Antibody side chains against chicken Cadherin-13

The target is the cadherin domain of chicken Cadherin-13: KEGPYVGHVMEGSPTGTTVMRMTAFDADDPSTDNALLRYNILKQTPTKPSPNMFYIDPEKGDIVTVVSPVLLDRETMETPKYELVIEAKDMGGHDVGLTGTATATILIDDKNDHPPEF

The starting antibody Fv, numbered sequentially along each chain, is: VH: QVQLQESGPGLVKPSETLSVTCTVSGGSISSGILAWGWIRQPPGKGLEWIGSIFNFGLTYYNPSLKSRVTISVDTSKNQFSLKLSSVTAADTAVYYCARFKLAGLDGDDLDDDDDIEHWGQGTLVTVSS VL: DIQMTQSPSTLSASVGDSVTITCRASQSISYFLAWYQQKPGKAPKLLIYKASELESGVPSRFSGSGSGTEFTLTISSLQPDDFATYYCQQEDFSSMTFGQGTKLEIK

Every structure and binding change here is a computer prediction rather than an observation.

We begin with light S28->F/S52->N. Light S28, in CDR-L1, grazes target K111, while light S52 has no lasting contact. Computationally, this variant binds comparably to the reference, our best design so far, which stays. The phenylalanine lies against target K111 and N112, but light D92 loses its hydrogen bond to target T15, so gains and losses may cancel.

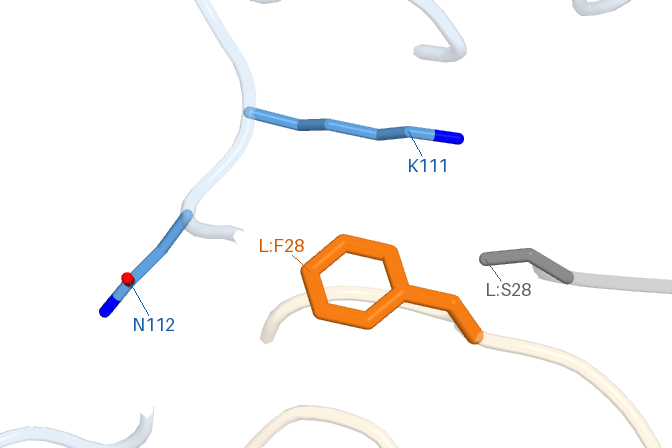
Light S28->F beside target K111 and N112, with the old side chain gray, the new one orange and the target blue. Throughout, dashed lines are the polar contacts of just the one model drawn; the description keeps to bonds found in a majority of the models.

Now take heavy F54->K, in CDR-H2, where the ring rests on target T15. Predicted affinity is greatly reduced, and we discard the swap. No reliable pose emerges; a flexible, charged chain is probably a poor substitute for a ring on this uncharged surface.

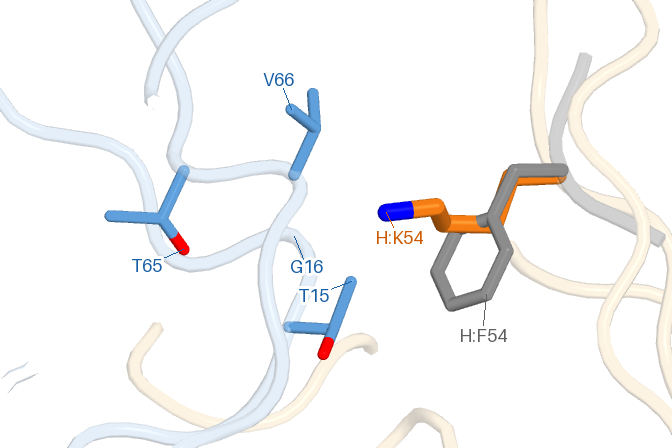
Heavy F54->K, overlaid on the earlier pose, near target T15, G16 and V66.

Light S95->D changes a CDR-L3 serine with no steady hold on the target. It renders the binder more potent in the model, and becomes the reference. The aspartate makes no steady contact either, but heavy F54 now reaches target G16, and light D92 meets target P14. The effect may be indirect, through the loop's shape.

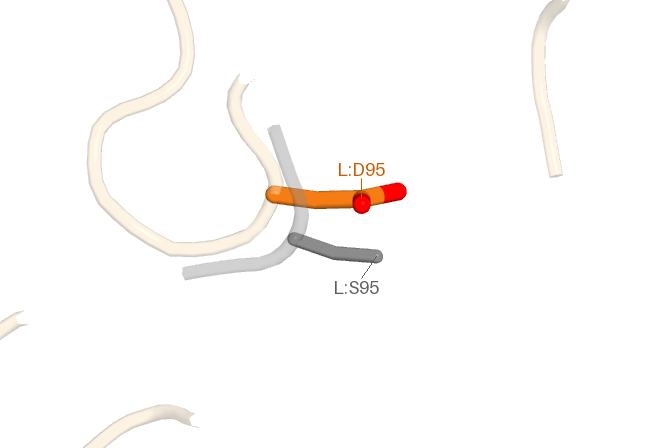
Light S95->D, with no target residue close enough to draw.

Heavy L102->R replaces a CDR-H3 leucine that brushes target G16. The computed binding is comparable, so we keep the leucine. The arginine hydrogen-bonds to target T18 and forms a salt bridge with target D62, yet also approaches target R21. Repulsion between those positive charges may offset the gain.

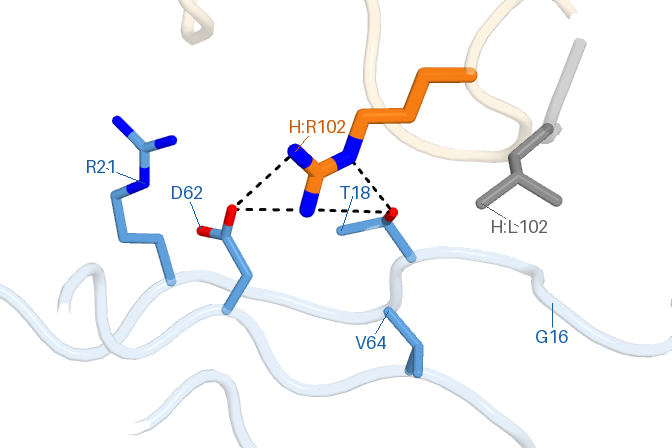
Heavy L102->R among target G16, T18, R21 and D62.

Consider heavy F54->E/D114->A with light F93->V. Heavy F54 covers target T15, G16 and V66; heavy D114 skims target K60, and light F93 skims target T15. Predicted affinity falls sharply, and the reference stands. There is no trustworthy pose to inspect. Another charge at heavy 54 is a likely culprit, though the three swaps cannot be separated.

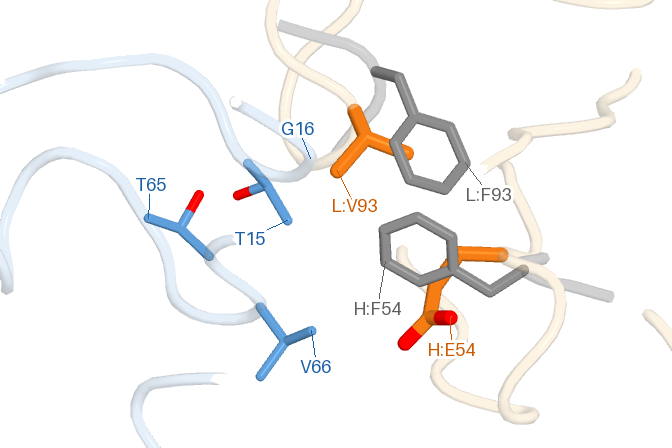
Heavy F54->E and light F93->V, overlaid on the earlier pose, near target T15, G16 and V66.

Next comes heavy F54->L/Y60->L/A103->Y. Besides the heavy F54 contacts, this involves heavy Y60, which touches target T15 and hydrogen-bonds to the backbone of target V66, and heavy A103, which touches target T17 and pairs backbones with target T18. These swaps render the binder far less potent in the prediction, and are dropped. The pose is uncertain. Losing two rings and a hydroxyl could explain it, as could crowding at heavy 103.

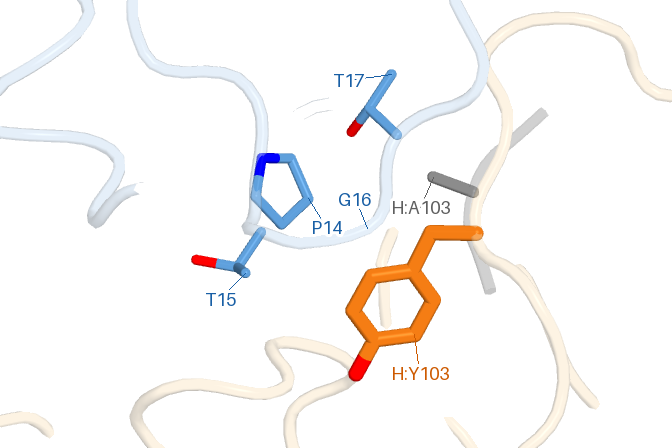
Heavy A103->Y near target P14, T15, G16 and T17.

Heavy F56->Y adds a hydroxyl to a CDR-H2 ring that leans on target Y55. Computationally, the variant binds much less favorably, so phenylalanine stays. The model cannot place this binder confidently. Perhaps the site lacks room or a partner for the polar group.

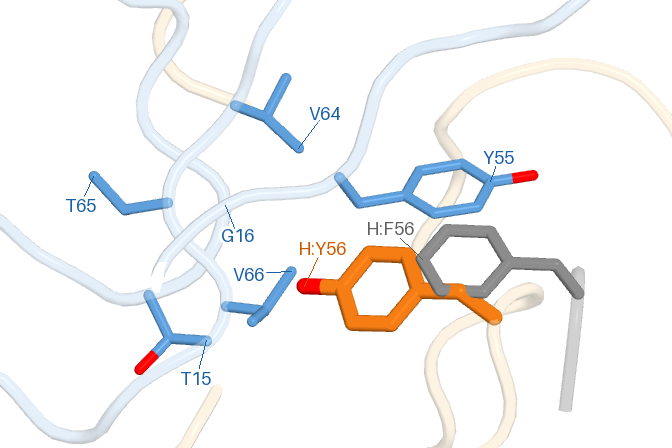
Heavy F56->Y near target Y55, V64 and V66.

We turn to light F32->Y/S94->P. Light F32, in CDR-L1, contacts target M10, S13 and P14; light S94, in CDR-L3, hydrogen-bonds to target T15. Predicted affinity improves, and this becomes the reference. The pose shifts: the tyrosine retains target P14, and the proline meets target S68. Heavy Y60 gains a hydrogen bond to the backbone of that serine, and heavy L58 reaches target N52, while heavy F54 leaves target T15 and G16. Proline may stiffen the loop usefully, but neither swap is tested alone.

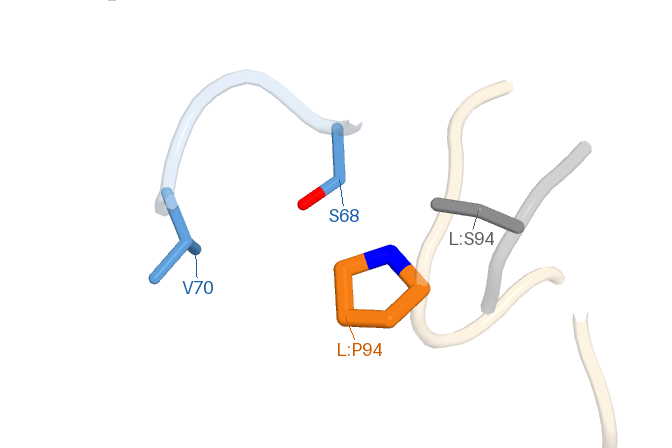
Light S94->P near target S68 and V70, with the old binder overlaid on the new pose.

Heavy F56->V revisits the ring now resting on target Y55 and V66. It renders the binder far less potent by computation, and is set aside. No convincing pose remains. Valine is nonpolar but probably too short; together with the tyrosine result, this suggests a site particular about shape.

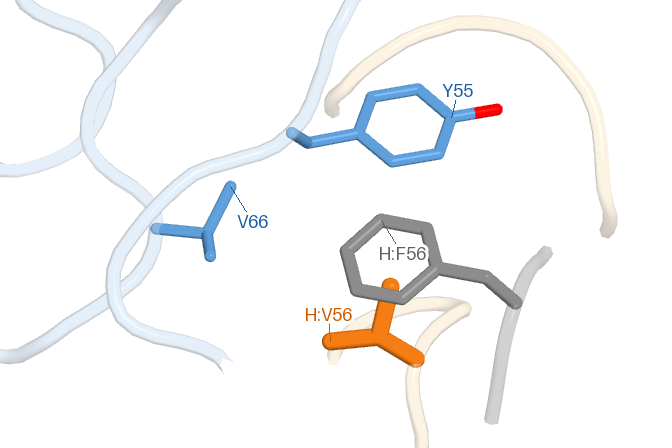
Heavy F56->V beside target Y55 and V66.

Heavy D108->E lengthens a CDR-H3 acid with no persistent target contact. Modelled binding is comparable, and the reference holds. The glutamate finds no partner either, as we might expect for a conservative change off the interface, although two contacts elsewhere lapse.

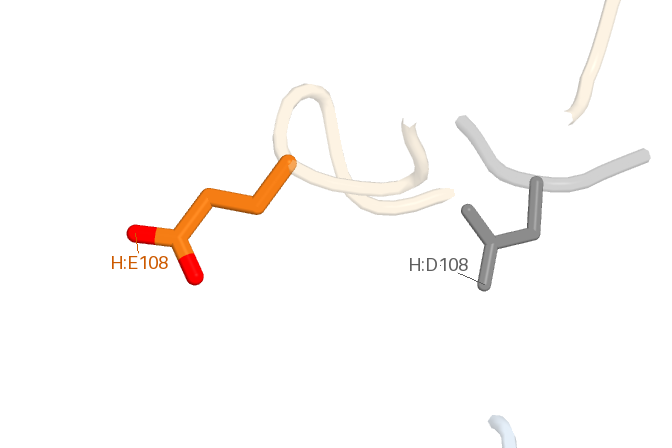
Heavy D108->E, with no target residue close enough to draw.

In heavy A103->L/D112->S, the alanine now shares a backbone hydrogen bond with target T15, while the aspartate has no regular contact. Predicted affinity is reduced, and we leave the pair behind. The leucine reaches target P14, but that backbone bond disappears, as do the contacts of heavy Y60 and light P94 with target S68. Those losses may outweigh the new packing.

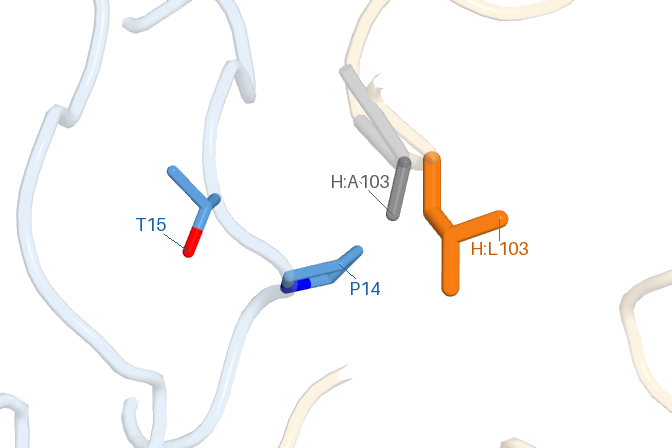
Heavy A103->L beside target P14 and T15.

Now consider heavy I33->H/N55->I/G104->H. Heavy I33, in CDR-H1, sits against target Y55, D57 and V64; heavy N55 has no stable contact; heavy G104 pairs backbones with target T15. The swaps render the binder much less potent in the model, and none is kept. Without a dependable pose, we can only suspect that histidine disrupts the isoleucine's packing or crowds the glycine's close approach.

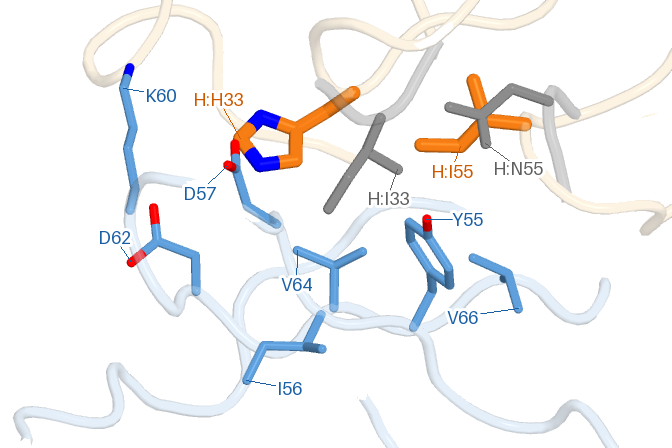
Heavy I33->H/N55->I, overlaid on the earlier pose, near target Y55, D57 and V64.

Heavy L34->S/A103->L comes with light F93->G. Heavy L34 has no steady target contact, heavy A103 has its backbone bond to target T15, and light F93 touches target T15 and S68. Computationally, this variant binds more favorably, and becomes the reference. Heavy L103 again meets target P14, while light Y32 gains a hydrogen bond to the backbone of target G12 and packs against target P69. Removing bulk may let the loops settle differently. Since the same leucine appeared in a variant predicted to bind worse, we cannot credit it alone.

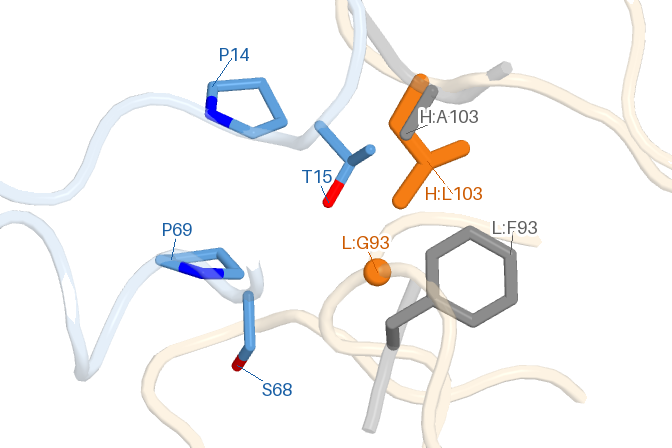
Light F93->G and heavy A103->L around target P14, T15, S68 and P69.

With heavy L58->F/L102->G, we change a CDR-H2 leucine lying on target N52 and V66, and another that just reaches target T15. Predicted affinity drops steeply, so both leucines stay. The pose is unresolved; the ring may be too bulky, or glycine may loosen CDR-H3.

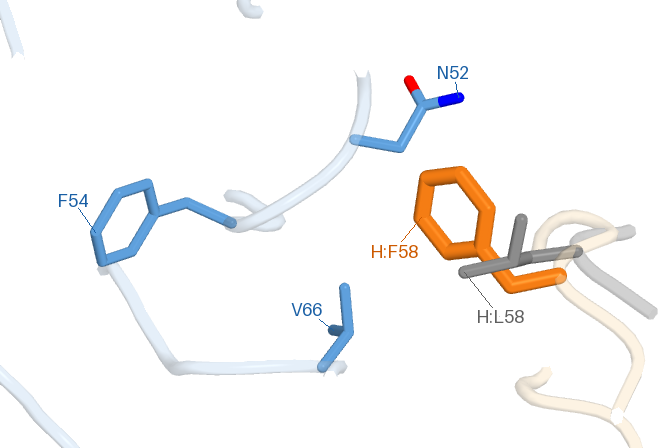
Heavy L58->F near target N52, F54 and V66.

Heavy K101->R/D115->N alters two CDR-H3 residues without sustained target contacts. It renders the binder neither more nor less potent in the prediction, and the reference stays. Neither replacement engages the target, which probably explains the indifference.

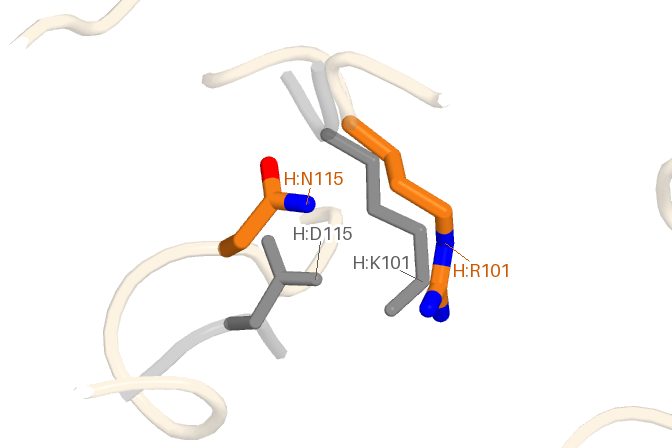
Heavy K101->R/D115->N, with no target residue close enough to draw.

The best design therefore carries heavy L34->S/A103->L and light F32->Y/F93->G/S94->P/S95->D. It is predicted to bind far better than the start, with moderate confidence in the interface. Its sequence is: VH: QVQLQESGPGLVKPSETLSVTCTVSGGSISSGISAWGWIRQPPGKGLEWIGSIFNFGLTYYNPSLKSRVTISVDTSKNQFSLKLSSVTAADTAVYYCARFKLLGLDGDDLDDDDDIEHWGQGTLVTVSS VL: DIQMTQSPSTLSASVGDSVTITCRASQSISYYLAWYQQKPGKAPKLLIYKASELESGVPSRFSGSGSGTEFTLTISSLQPDDFATYYCQQEDGPDMTFGQGTKLEIK

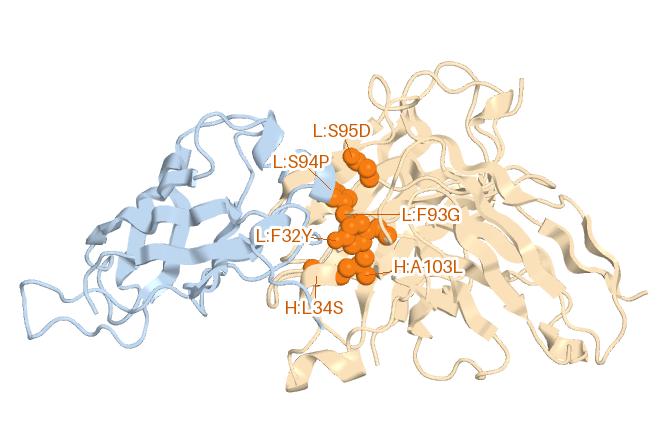
The final complex, with the target pale blue, the binder pale orange and the changed side chains as orange spheres.

So what does this target want? The predictions favor nonpolar cover over target Y55, V64 and V66, supplied by isoleucine at heavy 33, phenylalanines at heavy 54 and 56, and leucine at heavy 58. They also favor hydrogen bonds to the target's backbone: heavy Y60 to V66, heavy G104 to T15, and light Y32 to G12. Around these, heavy L103 and light Y32 rest on target P14, light P94 fits against target T15 and S68, and light D92 hydrogen-bonds to target S68. Glycine at light 93 and aspartate at light 95 may help indirectly.

The predictions argue against charge at heavy 54 and against tyrosine or valine at heavy 56. Swaps at heavy 33, 58, 60 and 104 also look risky, though they are tested only in combination. And an added contact, even a salt bridge, need not improve predicted binding.